Designing a nanobody against a DbpA domain containing protein

Target sequence, from a DbpA domain containing protein of Tenebrionidae: MGVADTKRTKLYLRLPERIVEEQQIKELHPAIARVALPRQKSRRWCTVEVDSDEVKAVVKELKSVRVNGKRVFVKVLKKEAKEADLTSLREQQ

Starting nanobody, numbered sequentially along the chain: QVQLQESGGGLVQAGGSLRLSCAASGNISDFLIVGWYRQAPGKERELVASIWSSGSTNYADSVKGRFTISRDNAKNTVYLQMNSLKPEDTAVYYCAAAKTPDLSGGRIRPGDYDYWGQGTQVTVSS

Predicted complex (target, then binder):
Amino acid sequence: MGVADTKRTKLYLRLPERIVEEQQIKELHPAIARVALPRQKSRRWCTVEVDSDEVKAVVKELKSVRVNGKRVFVKVLKKEAKEADLTSLREQQ
Amino acid sequence: QVQLQESGGGLVQAGGSLRLSCAASGNISDFLIVGWYRQAPGKERELVASIWSSGSTNYADSVKGRFTISRDNAKNTVYLQMNSLKPEDTAVYYCAAAKTPDLSGGRIRPGDYDYWGQGTQVTVSS
């Protein structure tokens, strides 16, 4: 931790079911930190942070998780495109 | 087809230790979750400990501080180190593994594991 610039990476997640609370997302993978939920109660997406050196493992392992028999959608977000990425991903969903 | 083979069970006096091994015929790193369960006569099979491919672990409250789950990918094996054993730890211990578990509601059901071992008996005498 200290002054080292350990980078965090944001991931966009979309589930095939409504997201009730942050704990539901944290249980999808132990490396997930800092869940950010939209305020809409009907939400099925969120963003999370993971340590950047864990991103490949987390993305790979989330592909193995099912929720209600269906896949979880995962996308790595780049800093400079965060808002545009979220808007575009919602429209694709 | 993957096979899971438990070993290391046996008879031990209370306060003693045992180390269980779960060897896989396939690549253990292909599984998202490997867990140890136990079943005493007349009781339901219960989770003892689990380890995720990330290395994160979970433990039943009754074994926290006494049992440690670990994984050795090079040996294709998951271990359960059992210390300070008590007579109530007496059970058949089963290894289970899942590649694509369903986490609806944030938990894995026994039916969501792809493979189960045959079990190894642990008997703790007073």
């Amino acid at each position: 931790m200290g002054v080292a610039d350990t980078k965090r990476t944001k991931l966009y997640l979309r589930l095939p079911e409504r997201i009730v609370e942050e704990q539901q997302i944290k249980e999808l993978h132990p490396a997930i930190a800092r869940v950010a939920l939209p305020r809409q109660k009907s939400r099925r997406w969120c963003t999370v942070e993971v340590d950047s050196d864990e991103v490949k493992a987390v993305v790979k392992e989330l592909k193995s998780v099912r929720v209600n028999g269906k896949r979880v959608f995962v996308k790595v977000l780049k800093k400079e495109a965060k808002e545009a990425d979220l808007t575009s991903l919602r429209e694709q969903q | 087809q993957v096979q899971l083979q438990e070993s290391g069970g046996g008879l031990v006096q209370a306060g003693g230790s045992l180390r269980l091994s779960c060897a896989a015929s396939g690549n253990i790193s292909d599984f998202l979750i490997v867990g140890w369960y136990r079943q005493a006569p007349g009781k339901e099979r219960e989770l003892v400990a689990s380890i995720w491919s990330s290395g994160s672990t979970n433990y039943a409250d009754s074994v926290k501080g006494r049992f440690t789950i670990s994984r050795d990918n090079a040996k294709n094996t998951v271990y359960l180190q059992m210390n300070s054993l008590k007579p109530e730890d007496t059970a058949v211990y089963y290894c289970a593994a899942a590649k694509t578990p369903d986490l609806s509601g944030g938990r894995i059901r026994p039916g969501d594991y792809d493979y189960w071992g045959q079990g190894t008996q642990v008997t703790v005498s007073s």

None of these binders was made or tested, so all structures and binding effects are computed predictions.

1. The swap Leu32Tyr, in CDR1, sharply lowered the predicted affinity. Leucine had rested against the target's Glu61, whereas the tyrosine variant could not be placed on the target reliably. A large aromatic ring may not have fitted the space that leucine occupied. The starting design remained the parent sequence.

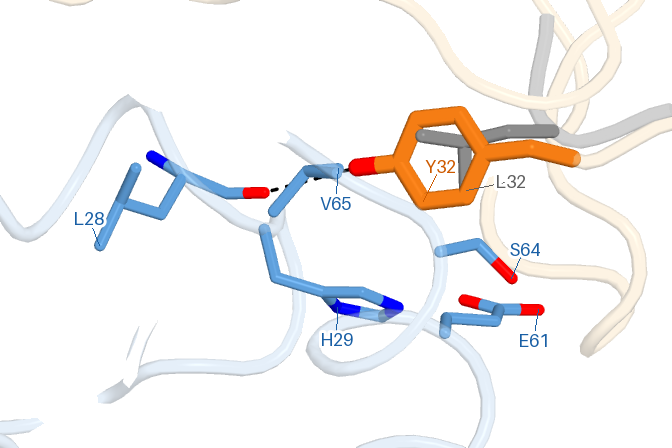
Leu32Tyr near target Leu28, His29, Glu61, Ser64 and Val65, with the old side chain gray, the new one orange and the target's residues blue. These views use one predicted model apiece and draw its polar contacts as dashes; only those that persist from model to model count as bonds in the text.

2. With Leu103Trp, in CDR3, the binder was predicted to grip the target about as well as before. Tryptophan kept leucine's contacts with target Leu28 and Val65 and its backbone hydrogen bond with Arg66, while adding contact with Glu27 and a backbone bond with Asn68. However, binder Thr100 lost target Ser64, and binder Asp102 lost target Val67. The gains and losses may have cancelled, and leucine was retained.

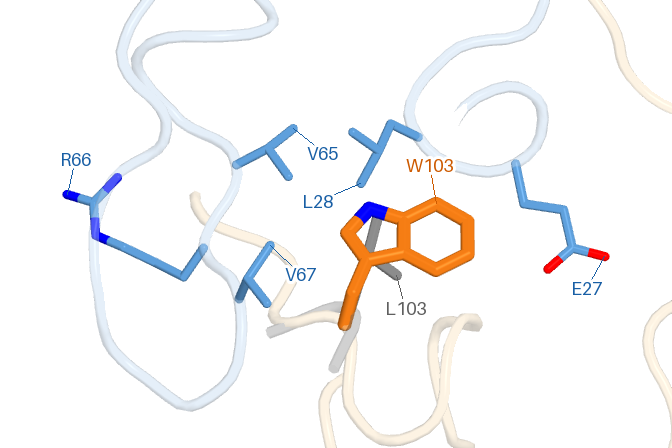
Leu103Trp beside target Glu27, Leu28, Val65, Arg66 and Val67.

3. Asp102Met, placed in CDR3 of the parent sequence, shifted modelled binding far in the unfavorable direction. Aspartate had lain along target Arg66, Val67 and Asn68 and hydrogen-bonded to the backbone of Asn68 and Gly69. With methionine, no dependable binding arrangement emerged. Its longer, nonpolar side chain probably could not replace a short hydrogen-bond acceptor at this target loop, and the swap was dropped.

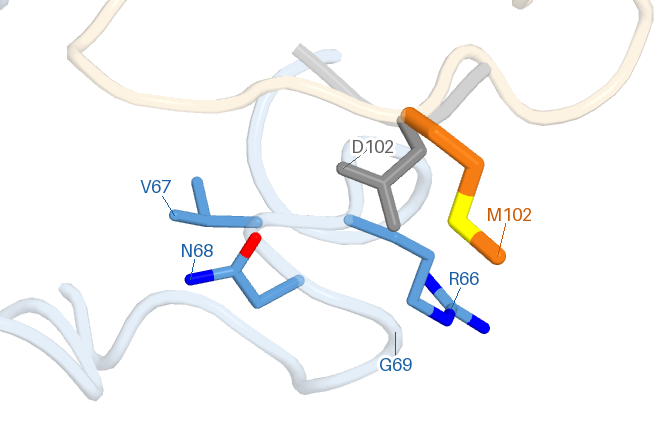
Asp102Met beside target Arg66, Val67, Asn68 and Gly69.

4. With Trp52Arg, in CDR2, predicted binding went down. The tryptophan ring had covered target Leu28, His29 and Pro30, and with arginine the binder's placement became uncertain. A flexible, charged chain was presumably a poor substitute for a broad ring on this largely nonpolar patch. Tryptophan stayed.

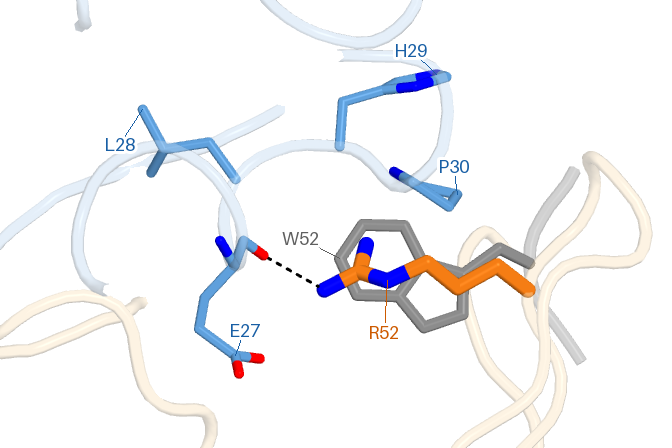
Trp52Arg near target Glu27, Leu28, His29 and Pro30.

5. Adding Asp102Asn to the binder was expected to make binding tighter. Asparagine is close to aspartate in size but neutral, and it preserved the hydrogen bonds to the backbone of target Asn68 and Gly69, although its packing narrowed to Arg66. Next door, binder Leu103 gave up target Val65 while gaining contact with Glu27 and a backbone bond with Asn68. This adjustment of the loop may have supplied the benefit. Asn102 entered the parent sequence.

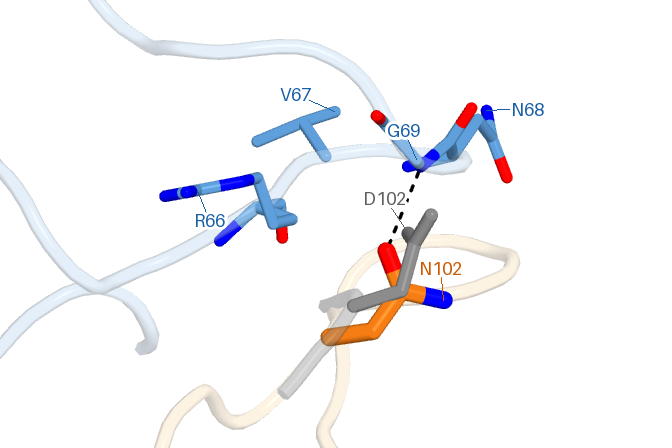
Asp102Asn beside target Arg66, Val67, Asn68 and Gly69.

6. In predicted binding, the CDR3 swap Pro101Leu made the binder superior to the parent sequence. The backbone hydrogen bond with target Arg66 persisted, and another formed with Ser64. Proline has no backbone NH to donate and restricts the chain's shape, so its removal may have mattered more than the leucine side chain itself. Binder Arg107 also settled against target Glu27, to which the backbone of binder Ile108 now hydrogen-bonded. Binder Ser56 and Leu103 lost contact with target Pro30 and Leu28, respectively. Leu101 was carried forward.

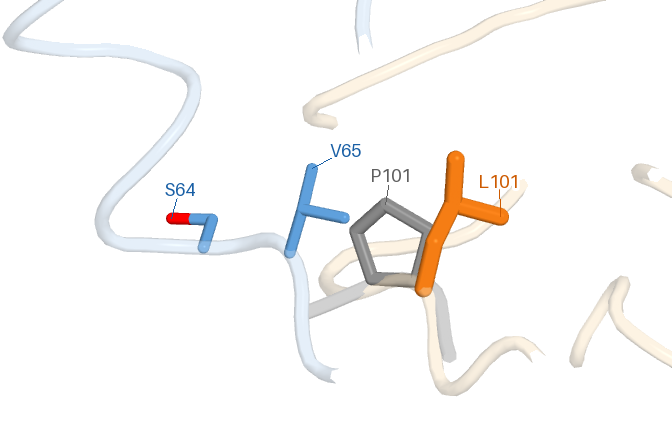
Pro101Leu beside target Ser64 and Val65.

7. Asn58Ala, in CDR2, left the computed affinity essentially unchanged. Both asparagine and alanine only grazed target Pro30, which suggested that the amide contributed little at this edge of the interface. The swap was not adopted.

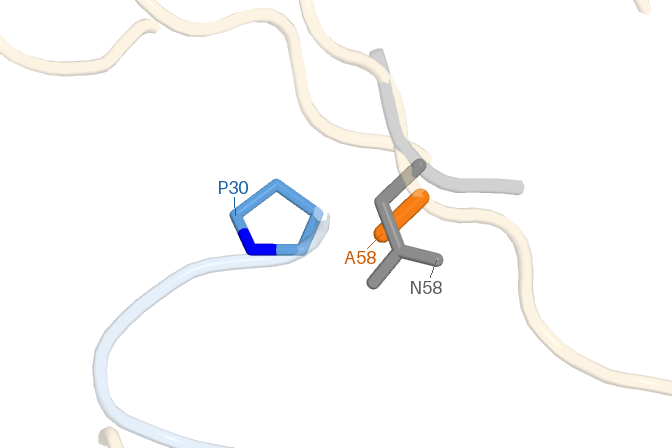
Asn58Ala near target Pro30.

8. With Leu32Ile, the binder was predicted to grip the target far worse. Isoleucine touched target Glu61 and Ser64, just as leucine did in the parent sequence, and binder Leu103 even regained target Leu28 and Val65. The contacts therefore did not explain the loss. Taken with the tyrosine result, it suggested a need for leucine's particular shape, since isoleucine is equally large but branches nearer the backbone. Leu32 stayed.

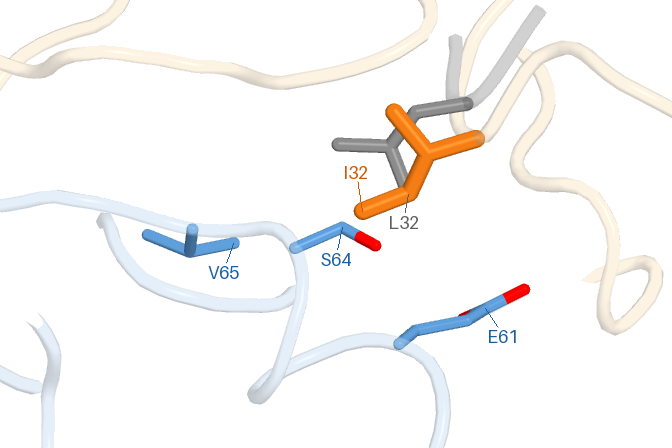
Leu32Ile beside target Glu61, Ser64 and Val65.

9. Trp52Gln, placed in the parent sequence, caused a large unfavorable shift in modelled binding. By this step, tryptophan lay against target His29, Pro30, Glu61 and Val65, bridging separate stretches of the target chain. The glutamine variant gave no trustworthy complex. As with arginine, the likely cause was the loss of a wide, rigid packing surface, and the swap was rejected.

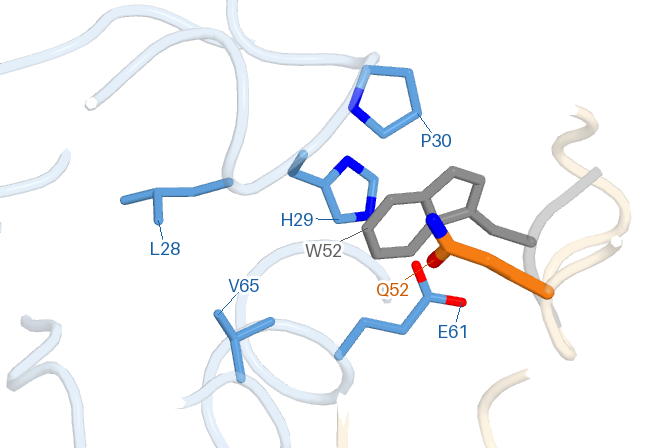
Trp52Gln near target Leu28, His29, Pro30, Glu61 and Val65.

10. With Ser104Ile, in CDR3, predicted binding went up. Serine had only brushed target Asn68 in the parent sequence, whereas isoleucine packed against it. Even a polar target residue offers surface for packing, and the larger side chain probably filled a gap beside it. Ile104 joined the parent sequence.

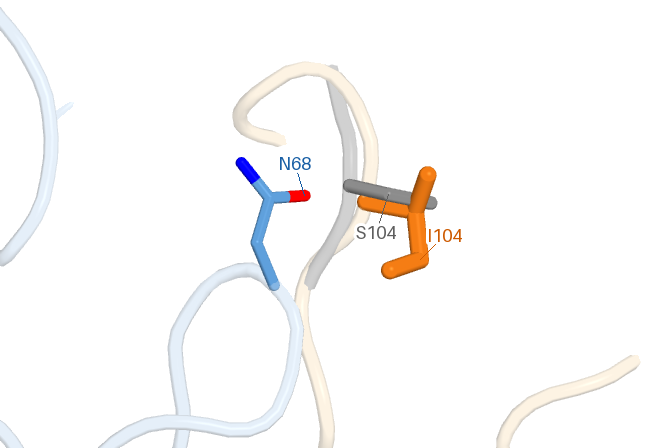
Ser104Ile beside target Asn68.

11. Adding Lys99Arg to CDR3 was expected to make no real difference to binding. Both side chains were positively charged, and each made only glancing contact with target Ser64. Arginine's extra hydrogen-bonding groups apparently found no partner on the target, and lysine was kept.

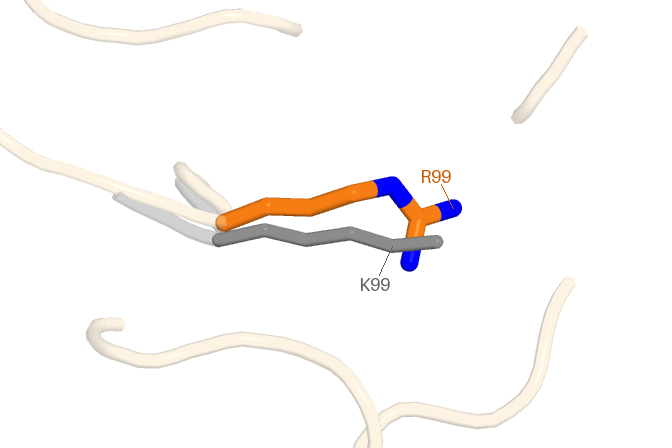
Lys99Arg, with no target residue close enough to be drawn.

12. In predicted binding, the CDR3 swap Arg107Tyr left the binder on par with the parent sequence. Tyrosine maintained the packing against target Glu27, extended it to Gln23 and Gln24, and hydrogen-bonded to Glu21. The backbone of binder Gly105 also bonded to target Asn68. These additions may merely have compensated for the loss of a positive charge near the target's glutamates. Arg107 remained.

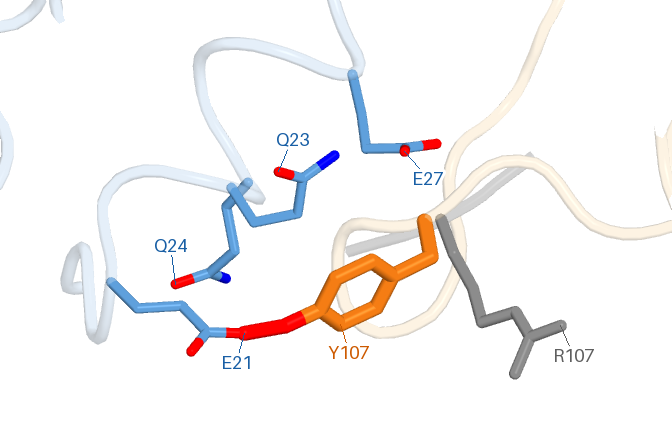
Arg107Tyr beside target Glu21, Gln23, Gln24 and Glu27.

13. Asn102Asp, a return to the starting residue, kept the computed affinity about the same. Aspartate held the same hydrogen bonds to the backbone of target Asn68 and Gly69 and added packing against Asn68. Binder Leu103 regained target Leu28, but binder Ile108 lost its backbone bond to target Glu27. Asparagine's advantage at step 5 thus seemed to depend on its neighbors, since positions 101 and 104 had changed in between. Asn102 stayed.

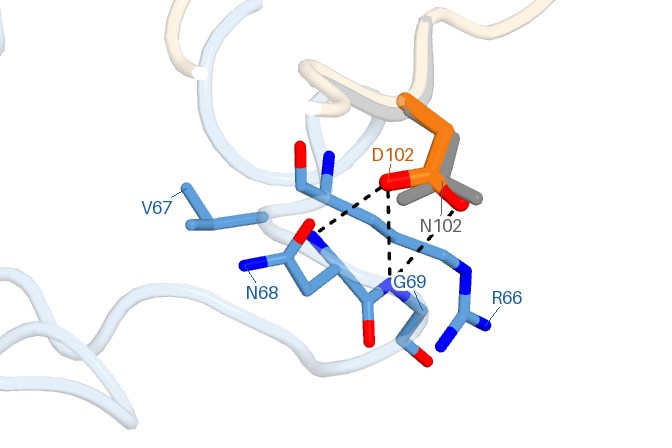
Asn102Asp beside target Arg66, Val67, Asn68 and Gly69.

14. With Ile104Trp, the binder was predicted to grip the target less well. Tryptophan leaned on target Asn68 as isoleucine had, and binder Gly105 gained a backbone hydrogen bond to that residue, so the contacts offered no clear reason. Perhaps the site suited a medium-sized side chain, with serine too small and tryptophan too bulky. Isoleucine was retained.

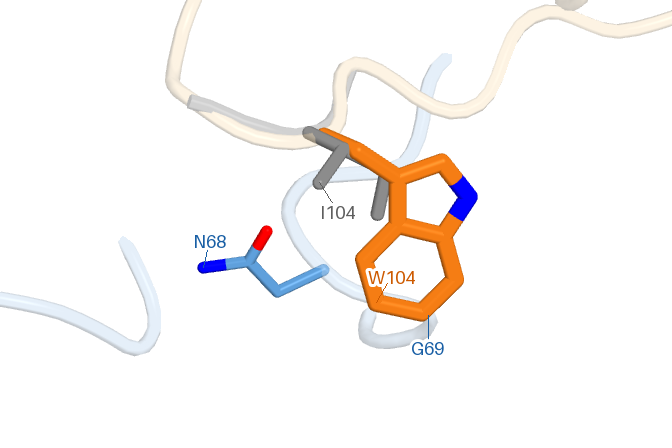
Ile104Trp beside target Asn68 and Gly69.

15. Arg107Asn, placed in the parent sequence, shifted modelled binding strongly for the worse. The short asparagine scarcely reached target Glu27, and the backbone bond from binder Ile108 to that glutamate disappeared, although binder Leu103 picked up target Val65. Because neutral tyrosine had been tolerated here, lost reach seemed a better explanation than lost charge alone. The swap was discarded.

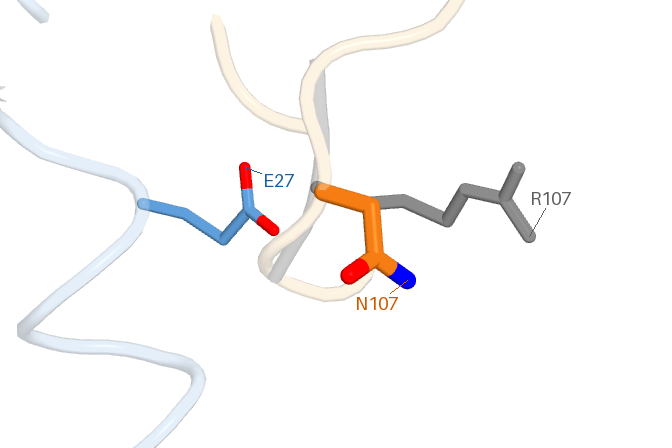
Arg107Asn near target Glu27.

16. With Asp112Ser, in CDR3, predicted binding rose. Neither residue made lasting contact with the target, so the effect was presumably indirect. Binder Thr100 moved from target Ser64 to Arg66, binder Leu103 regained target Leu28, and the backbone of binder Gly105 bonded to target Asn68. Removing the carboxylate may have let the loop settle differently or eased repulsion from the glutamate-rich site. Ser112 was carried forward.

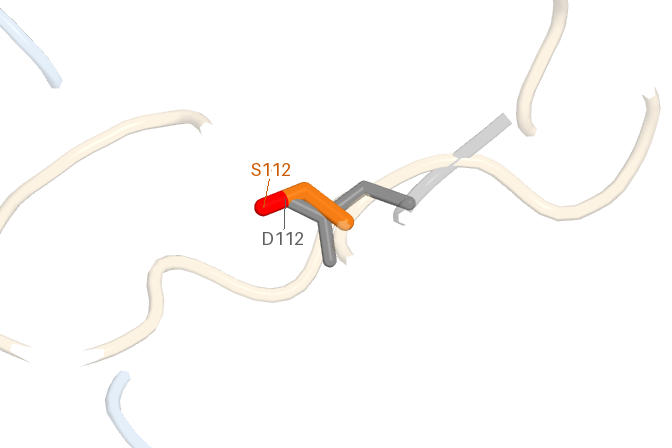
Asp112Ser, with no target residue close enough to be drawn.

17. Adding Ile108Leu to CDR3 was expected to make binding weaker. The backbone hydrogen bond to target Glu27 survived, leaving the decline unexplained by the contacts. Isoleucine's branching close to the backbone may have helped to hold the loop in shape. Ile108 was kept.

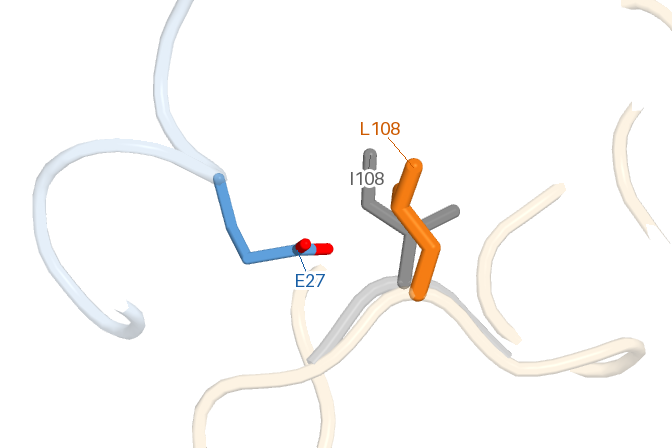
Ile108Leu beside target Glu27.

The best design came from step 16 and carried Pro101Leu/Asp102Asn/Ser104Ile/Asp112Ser, all in CDR3. It was predicted to bind far better than the starting nanobody, and its interface was modelled with confidence.

Final sequence: QVQLQESGGGLVQAGGSLRLSCAASGNISDFLIVGWYRQAPGKERELVASIWSSGSTNYADSVKGRFTISRDNAKNTVYLQMNSLKPEDTAVYYCAAAKTLNLIGGRIRPGSYDYWGQGTQVTVSS

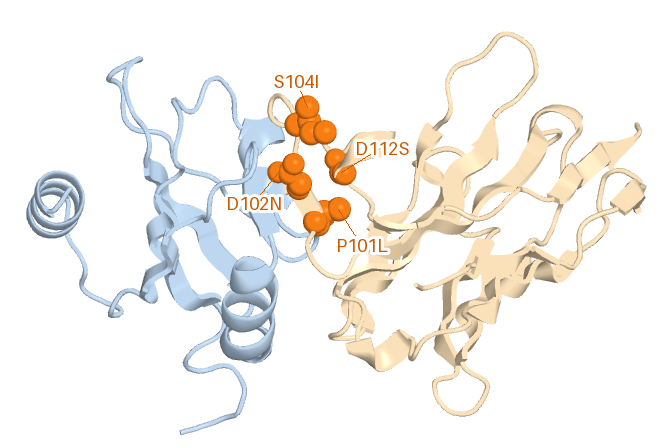
The whole final complex, with the target pale blue, the binder pale orange and the side chains that differ from the start as orange spheres.

The predictions favored a binder whose CDR3 paired backbone to backbone with the target, using Leu101 and Leu103 to engage target Ser64, Arg66 and Asn68. Binder position 101 did better with leucine than with proline, probably because of its free NH, while position 103 accepted leucine or tryptophan against target Glu27 and Leu28. Position 102 called for a short hydrogen-bonding side chain, asparagine or aspartate, facing the backbone of target Asn68 and Gly69. Methionine was strongly disfavored there.

Further along CDR3, position 107 needed enough reach to meet target Glu27, which arginine and tyrosine provided and asparagine did not. In the final model, Arg107 also formed a salt bridge with target Glu21. Isoleucine was preferred to leucine at binder position 108, whose backbone bonded to target Glu27. It was also preferred to serine or tryptophan at 104, although that residue was not among the main contacts of the final complex. Serine was favored over aspartate at 112, away from direct contact.

Outside CDR3, binder Ser53 and Ser54 hydrogen-bonded to target Glu61, binder Leu32 rested on target Glu61 and Ser64, and binder Trp52 spanned target His29, Pro30, Glu61 and Val65. The predictions favored preserving this group, with leucine rather than isoleucine or tyrosine at 32, and the broad tryptophan ring rather than a flexible polar side chain at 52.